# Side-chain swaps in a minibinder against a head-to-tail stopper

The target is a head-to-tail stopper from Burkholderiales, or possibly one domain of it.

Target sequence: MSFRRPQTVRTRLAGYRERGHWVNGEPGPDKTIQASVQPAKAGDYDQLQVHPEGRRVRAAVRIYTSADLVVAGQDWTNGDRLVWGVGPLVGEYLLVGVSPWQSGVIPHFRYLAVLLAADEMQ

Starting binder, 65 residues: QLPYEGEYFEDEDYYYVLVSDRKLPDNFQLHYDDEDEDYAYYLIYDEDTGESYNYKFLKIPKEEQ

Predicted complex (target, then binder):
């Protein structure tokens, strides 16, 4: 049928505040989703560049799925990550956006996920 | 229109139906190469061999909702 294929998502548990400091959530269990992963388009890269962390984006992909995934907050922390890529762009692509598709029948989601420079993956 | 029975993928605007004679690998990634009004061309990275090959897809516009 379509190229929706099993894809591995590394989940991220909710973060919390402890004694005035933010503590990022720990890695959660991996889950498998059915998704079509496609290269991001030029317009996506244009939109990513306006974010404060935009200059750190190494690569971006679109993820078409009905799965309910966690998008990172406005500071691009604490979101689910897709395991994907080839060569130097292999890594965990952080979900940073979602565009719900307002169908009259079945909701669809297009997520945007980004590979950030390695020193920000701490 | 309806997708072909063959291999295809889709976005918000099109179905992309494989028209190349080369079979798709069992494990692959799509990477954009080029497109024109009728066709899209993708480099398909074979995750098992590490090699990429160019594939041709027929673009079929979706009906607007």
């Amino acid at each position: 049928m379509s190229f929706r294929r099993p894809q591995t998502v590394r989940t991220r548990l909710a973060g919390y505040r402890e004694r005035g400091h933010w503590v990022n959530g720990e890695p959660g269990p991996d889950k498998t989703i059915q998704a079509s992963v496609q290269p991001a388009k030029a317009g996506d890269y244009d939109q990513l560049q306006v974010h404060p962390e935009g200059r750190r984006v190494r690569a971006a992909v679109r993820i078409y799925t009905s799965a309910d995934l966690v998008v990172a907050g406005q500071d691009w922390t604490n979101g689910d990550r897709l395991v994907w890529g080839v060569g130097p762009l292999v890594g965990e692509y952080l979900l940073v956006g979602v565009s719900p598709w307002q169908s009259g029948v079945i909701p669809h989601f297009r997520y945007l996920a980004v590979l950030l420079a390695a020193d920000e993956m701490q | 229109q309806l997708p072909y029975e063959g291999e295809y993928f889709e976005d918000e605007d099109y179905y992309y139906v494989l028209v190349s004679d080369r079979k798709l690998p069992d494990n692959f990634q799509l990477h954009y190469d080029d497109e024109d009004e009728d066709y899209a061309y993708y480099l398909i990275y074979d995750e098992d061999t590490g090699e990429s090959y160019n594939y041709k897809f027929l673009k079929i516009p979706k009906e607007e909702q």

The site spans strands and loops, where the target offers nonpolar surfaces at Phe3, Pro39, Trp84 and Val86, and positive charges at Lys41, Arg62 and Arg110. Every structure and binding effect here, however plausible, is computed rather than measured.

Each variant is compared with the reference, the best design so far. Residues belong to the binder unless marked as the target's.

## Glutamine 29 to methionine

Does this variant retain less predicted affinity than the starting design? Yes, it retains less. Gln29 rests against target Trp84 and Gly85 and hydrogen-bonds to the glycine's backbone. Methionine cannot donate that bond, which may matter here, though no reliable pose emerges.

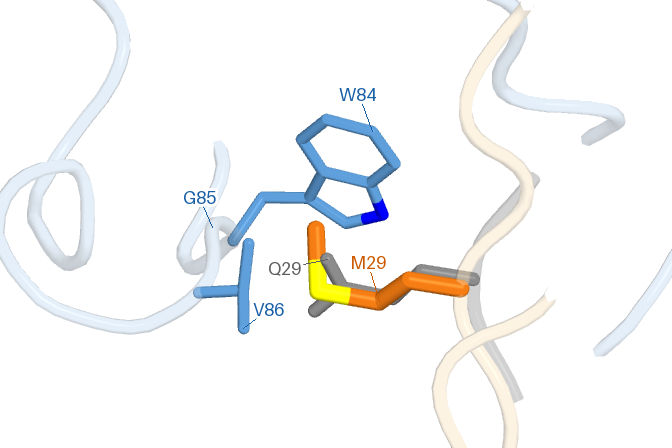
Glutamine 29 to methionine, overlaid on the reference pose near target Trp84 and Gly85, with the old side chain gray, the new orange and the target blue. Here and below, any dashes link polar atoms that lie close in one sampled model; the text counts only contacts that most of the models share.

## Phenylalanine 28 to isoleucine, glutamine 29 to histidine, tyrosine 32 to asparagine

Is predicted binding tighter, looser or the same? Looser. Phe28 lies against target Phe3 and Arg5, and Tyr32 against target Pro39. Removing their rings while disturbing Gln29 may cost packing, but the new contacts are uncertain.

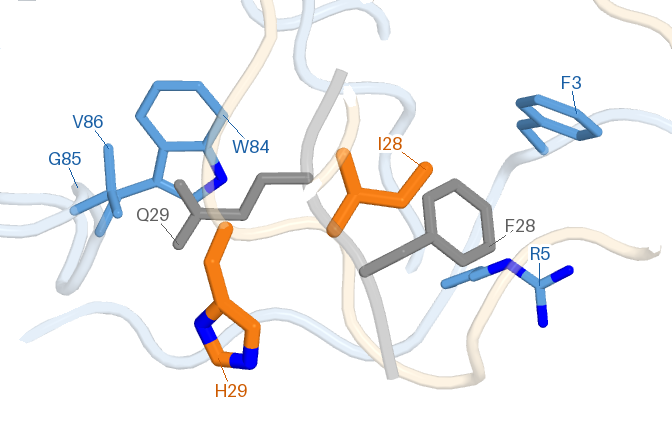
Glutamine 29 to histidine and phenylalanine 28 to isoleucine, overlaid near target Phe3 and Trp84.

## Phenylalanine 9 to methionine

Weaker or stronger: how is this variant expected to bind? Neither, so the reference stays. Methionine keeps the ring's contact with target Phe3 but not Gln38, and binder Leu30 loses target Phe3. A flexible nonpolar chain seems adequate here.

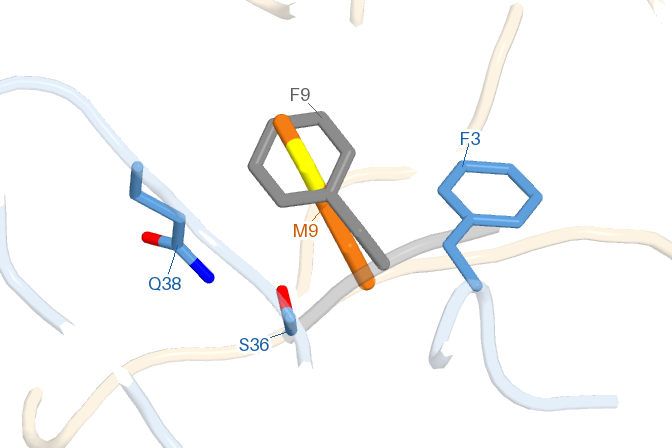
Phenylalanine 9 to methionine, beside target Phe3 and Gln38.

## Glutamate 10 to aspartate

Does this variant retain less modelled affinity? No, about the same, and the reference stands. The hydrogen bond to target Gln38 survives, presumably because it uses the binder's backbone. Asp10 also touches target Trp101, while Tyr8 loses target Ser2.

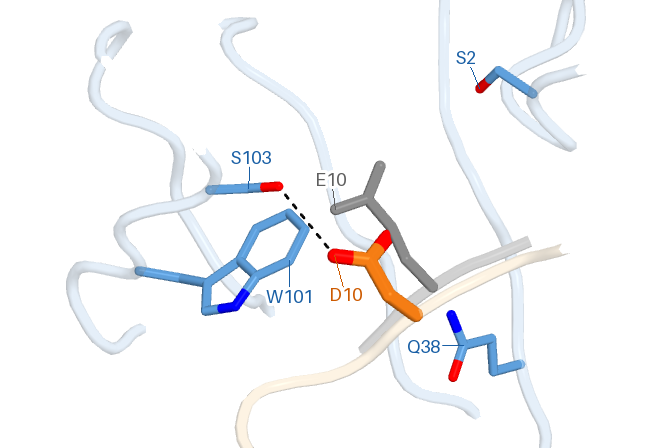
Glutamate 10 to aspartate, beside target Gln38 and Trp101.

## Leucine 30 to methionine, tyrosine 42 to phenylalanine, proline 61 to lysine

What is the computed verdict: tighter, looser or the same? Tighter, and this becomes the reference. Leu30 touches target Phe3, whereas the longer Met30 also reaches target Pro39. Phe42 meets that proline as tyrosine does, and position 61 makes no lasting contact before or after. Better nonpolar coverage of the proline may explain the gain, but no swap is tested alone.

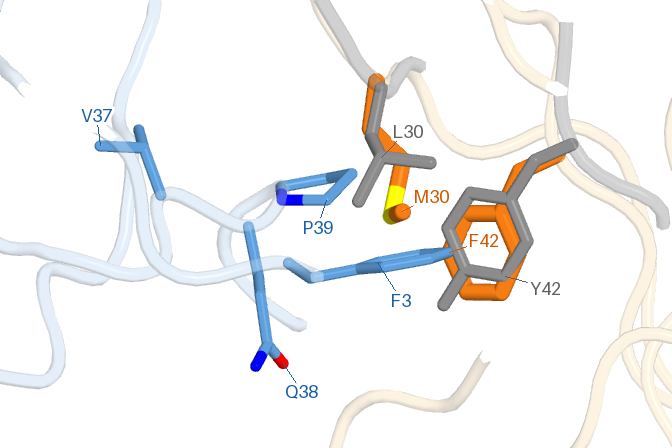
Leucine 30 to methionine and tyrosine 42 to phenylalanine, beside target Phe3 and Pro39.

## Glutamate 10 to asparagine, glutamate 12 to glutamine

Is predicted binding weaker or stronger with this pair? Far weaker. In the reference, Glu10 contacts target Gln38, Trp101 and Ser103, while Glu12 forms salt bridges with target Arg62 and Arg110. The variant has no dependable pose, plausibly because neutral amides cannot replace that charge pairing.

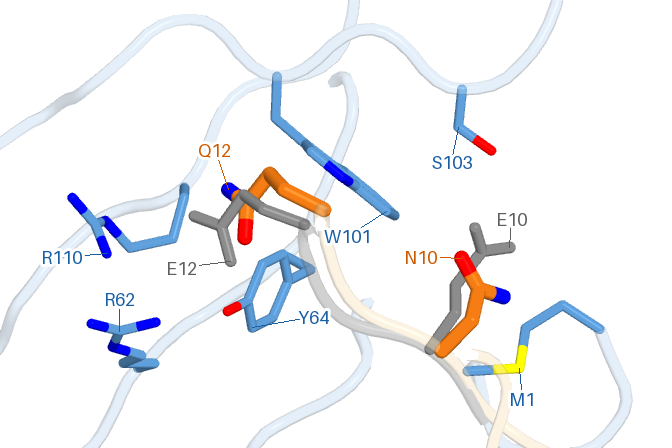
Glutamate 10 to asparagine and glutamate 12 to glutamine, overlaid near target Arg62, Trp101 and Arg110.

## Tyrosine 8 to phenylalanine, methionine 30 to tyrosine

Does this variant retain less predicted affinity? Yes, far less. Tyr8, which touches target Met1, loses its hydroxyl, and a rigid ring replaces Met30 against target Phe3 and Pro39. Crowding is possible, though the variant's placement is too uncertain to tell.

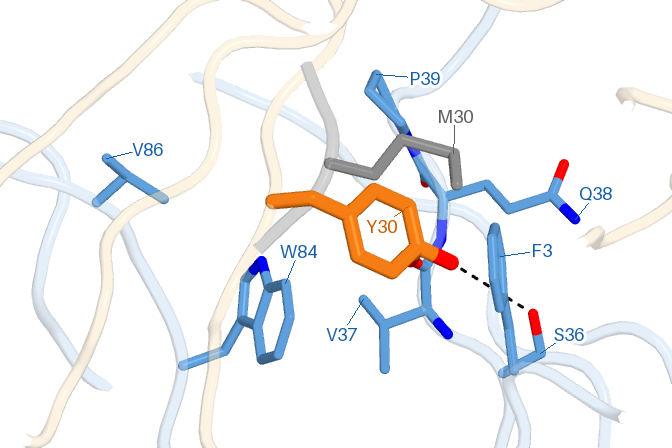
Methionine 30 to tyrosine, beside target Phe3 and Pro39.

## Tyrosine 8 to lysine, methionine 30 to glutamine, tyrosine 32 to phenylalanine

Tighter, looser or the same, by prediction? Much looser. The original residues cover target Met1, Phe3 and Pro39, and their replacements cannot be placed reliably. Charged lysine and polar glutamine probably suit these greasy surfaces poorly.

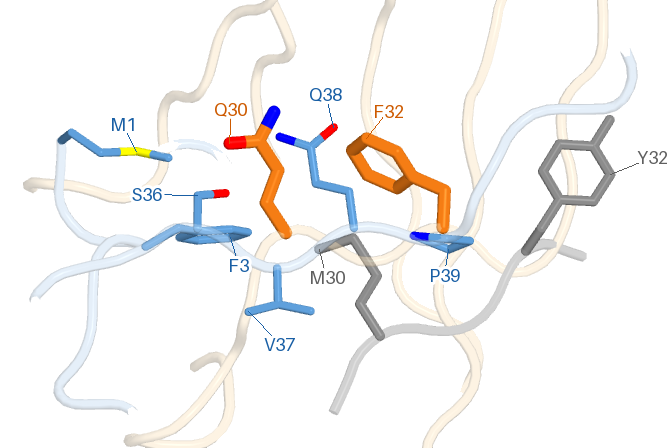
Methionine 30 to glutamine and tyrosine 32 to phenylalanine, overlaid near target Phe3 and Pro39.

## Glutamine 29 to phenylalanine, methionine 30 to valine

Weaker or stronger in modelled binding? Far weaker, with no settled pose. Phenylalanine cannot reproduce the hydrogen bond from Gln29 to target Gly85, and short, branched valine may fail to span target Phe3 and Pro39 as Met30 does.

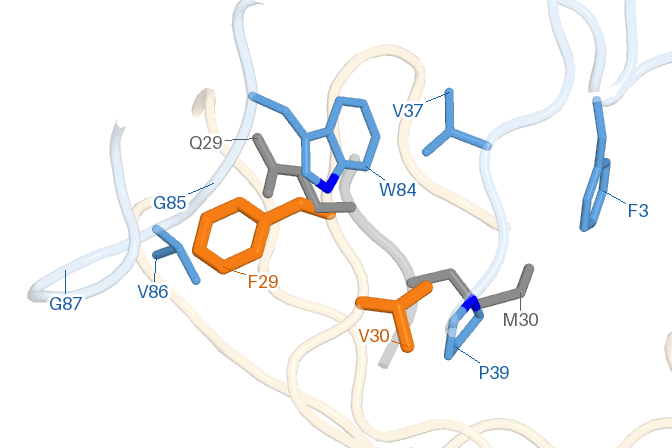
Glutamine 29 to phenylalanine and methionine 30 to valine, overlaid near target Phe3, Pro39 and Trp84.

## Phenylalanine 9 to asparagine, glutamate 12 to tyrosine

Is this variant expected to retain less affinity? Yes, much less. It gives up both the ring against target Phe3 and Gln38 and the charge facing target Arg62 and Arg110. Either loss could be responsible, and the new arrangement is unresolved.

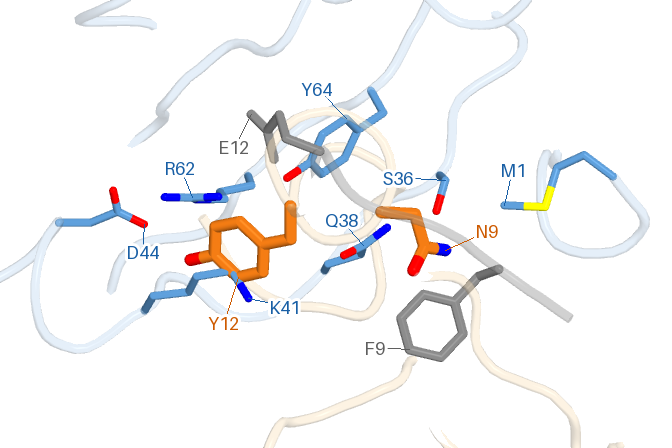
Glutamate 12 to tyrosine and phenylalanine 9 to asparagine, overlaid near target Gln38, Arg62 and Tyr64.

## Histidine 31 to leucine, aspartate 33 to arginine

Is computed binding tighter, looser or the same? Far tighter, and both swaps enter the reference. His31 only grazes target Pro39 and Val86, whereas nonpolar Leu31 settles against that valine. Asp33 has no stable contact, but Arg33 lies along target Pro39 and Lys41 and hydrogen-bonds to the proline's backbone.

Elsewhere, Asp13 gains a salt bridge with target Lys41 and Gln29 reaches target Val86, while Glu10 loses target Ser103 and Tyr32 eases off target Pro39. Together, the gains apparently outweigh these losses and the closeness of the positive arginine to the target's lysine.

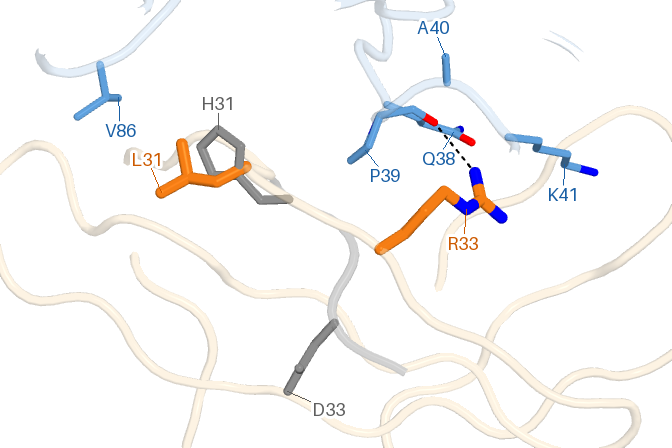
Aspartate 33 to arginine and histidine 31 to leucine, beside target Pro39, Lys41 and Val86.

## Aspartate 11 to glutamate, glutamate 12 to glutamine

Weaker or stronger: what is predicted for this pair? Much weaker, without a trustworthy pose. Asp11 pairs with target Lys41, Glu12 with target Arg62 and Arg110, and both lean on target Tyr64. Lengthening one acid and neutralizing the other probably upsets this charge network.

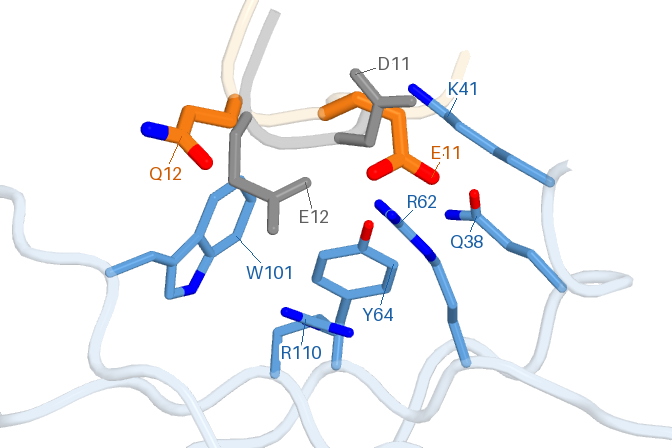
Aspartate 11 to glutamate and glutamate 12 to glutamine, overlaid near target Lys41, Arg62 and Arg110.

## Aspartate 11 to methionine, tyrosine 32 to isoleucine, phenylalanine 57 to tyrosine

Does this variant retain less computed affinity? Yes, far less. Methionine cannot keep the salt bridge from Asp11 to target Lys41, a likely cost. However, Phe57 touches target Phe3 and Tyr32 brushes target Pro39, and with the new contacts unknown, neither of those swaps can be excluded.

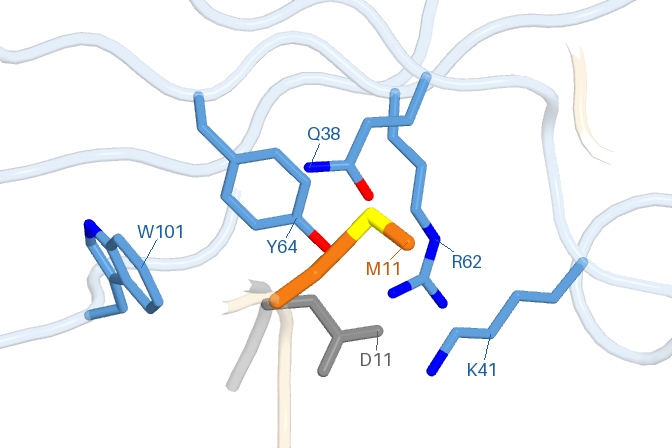
Aspartate 11 to methionine, overlaid near target Lys41 and Tyr64.

## Glutamate 10 to glutamine, phenylalanine 42 to tyrosine, tyrosine 45 to tryptophan

Tighter, looser or the same, as modelled? Looser. Gln10 keeps target Gln38 and Trp101 and adds target Met1, while Tyr42 and Trp45 still meet target Pro39 and Val86, respectively. Arg33, though, loses its hydrogen bond to target Pro39. That loss, or the reduced negative charge, may explain the decline.

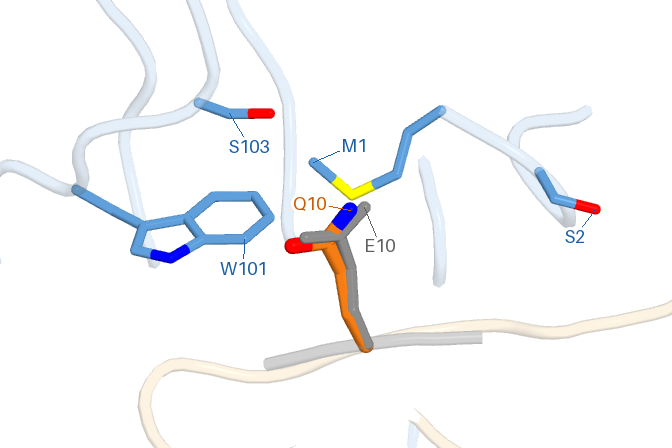
Glutamate 10 to glutamine, beside target Met1 and Trp101.

## Glutamine 29 to methionine, in the current reference

Is the binder with this swap predicted to be weaker or stronger? Stronger, and it becomes the reference. Met29 stays against target Trp84 and Gly85, giving up glutamine's hydrogen bond and its contact with target Val86, while Leu31 gains target Leu89.

The same swap lowers predicted affinity in the starting design. Perhaps nonpolar neighbors such as Leu31 now make packing worth more than the hydrogen bond.

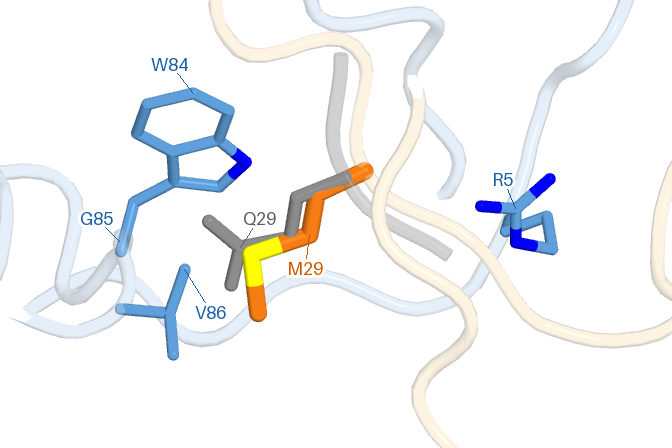
Glutamine 29 to methionine, beside target Trp84, Gly85 and Val86.

## Glutamate 7 to aspartate, aspartate 26 to glutamate, aspartate 34 to serine

Does this variant retain less predicted affinity? No, about the same, so the swaps are not kept. The original residues hardly engage the target. Asp7 now skims target Met1 and Phe3, Glu26 makes a backbone hydrogen bond to target Arg5, and Ser34 stays clear. These contacts, and new packing of Glu12 against target Arg110, seem to add little.

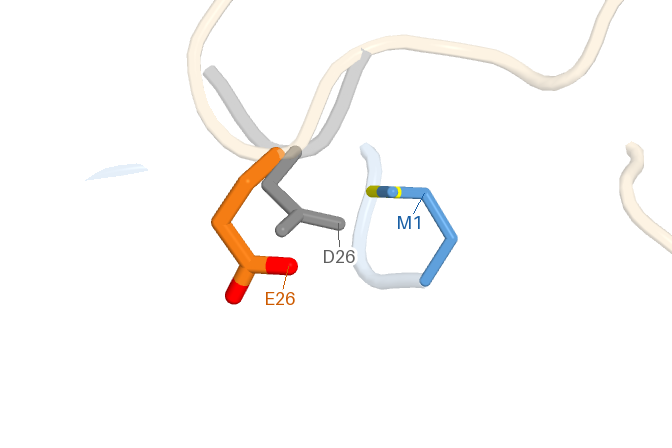
Aspartate 26 to glutamate, shown with target Met1.

## Glutamate 12 to methionine, arginine 33 to glutamate, tyrosine 45 to tryptophan

Is binding expected to be tighter, looser or the same? Far looser, with the pose in doubt. Methionine cannot form salt bridges with target Arg62 and Arg110, glutamate cannot donate arginine's hydrogen bond to target Pro39, and tryptophan enlarges the ring at target Val86. Each could contribute.

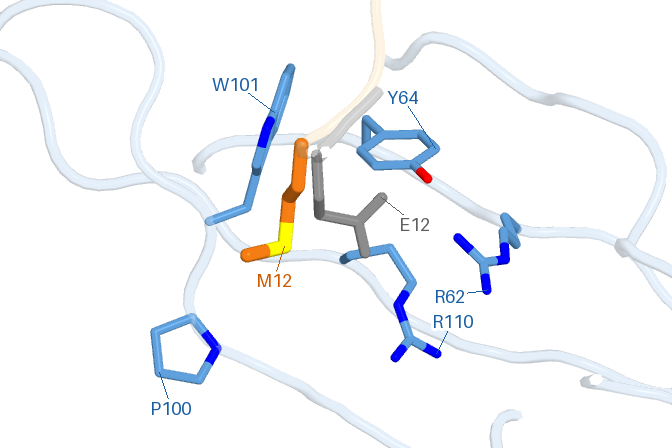
Glutamate 12 to methionine, overlaid near target Arg62, Tyr64 and Arg110.

## Methionine 29 to isoleucine, phenylalanine 42 to leucine

Weaker or stronger, by prediction? Weaker. Ile29 keeps target Trp84 but not Gly85, and Leu42 loses the ring's hold on target Pro39. Leu31 and Tyr32 leave target Leu89, and Asp13 parts from target Lys41. New contacts, Glu7 with target Phe3 and Tyr16 with target Lys41, apparently do not compensate.

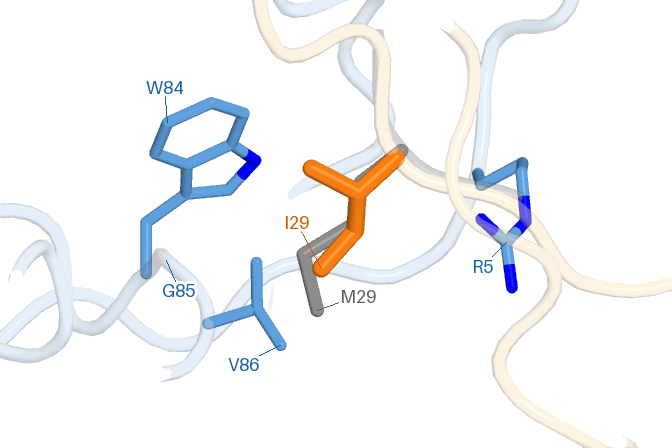
Methionine 29 to isoleucine, beside target Trp84 and Gly85.

## Glutamate 7 to aspartate, leucine 24 to methionine

Does this variant retain less modelled affinity? Yes, far less, and no clear pose emerges. Glu7 has no lasting contact, and Asp7 is tolerated in an earlier variant, so suspicion falls on replacing Leu24 against target Phe3. The contacts do not explain so large a drop.

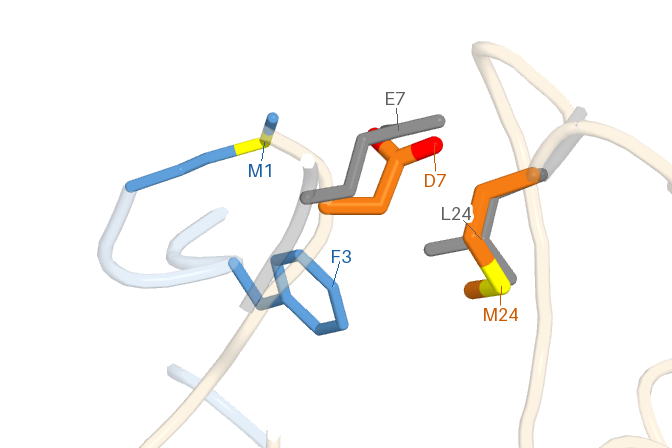
Glutamate 7 to aspartate and leucine 24 to methionine, overlaid near target Met1 and Phe3.

## The swaps carried forward

The best design combines glutamine 29 to methionine, leucine 30 to methionine, histidine 31 to leucine, aspartate 33 to arginine, tyrosine 42 to phenylalanine and proline 61 to lysine. It is predicted to bind far better than the starting design, with a confidently modelled interface.

Final sequence: QLPYEGEYFEDEDYYYVLVSDRKLPDNFMMLYRDEDEDYAYFLIYDEDTGESYNYKFLKIKKEEQ

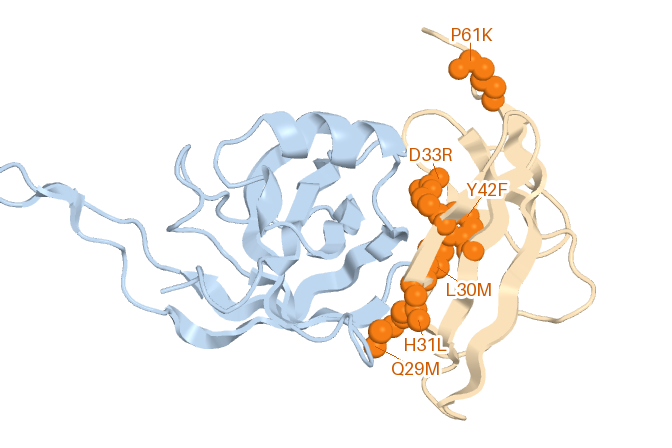
The final complex, with the target pale blue, the binder pale orange and the changed side chains as orange spheres.

## What this target wants

The predictions favor an acidic binder loop, with Asp11 and Asp13 facing target Lys41, and Glu12 meeting target Arg62, Arg110 and Tyr64. Nearby positions allow some latitude: phenylalanine or methionine at 9, and either acid at 10.

They also favor broad nonpolar packing. Phe9, Leu24 and Phe28 gather around target Phe3, flexible Met30 extends from there to target Pro39, and Phe42 supplies a ring against that proline. Met29, Leu31, Tyr32 and Tyr45 cover the target stretch from Trp84 to Leu89, although Met29 helps only in the later setting. At 33, a long hydrogen-bond donor appears useful alongside Leu31.

The predictions argue against removing the charge at 11 or 12, putting a short, polar or aromatic residue at 30, or trading Met29 and Phe42 for branched aliphatic chains. These warnings come from combined swaps, so the cost of each alone remains an inference.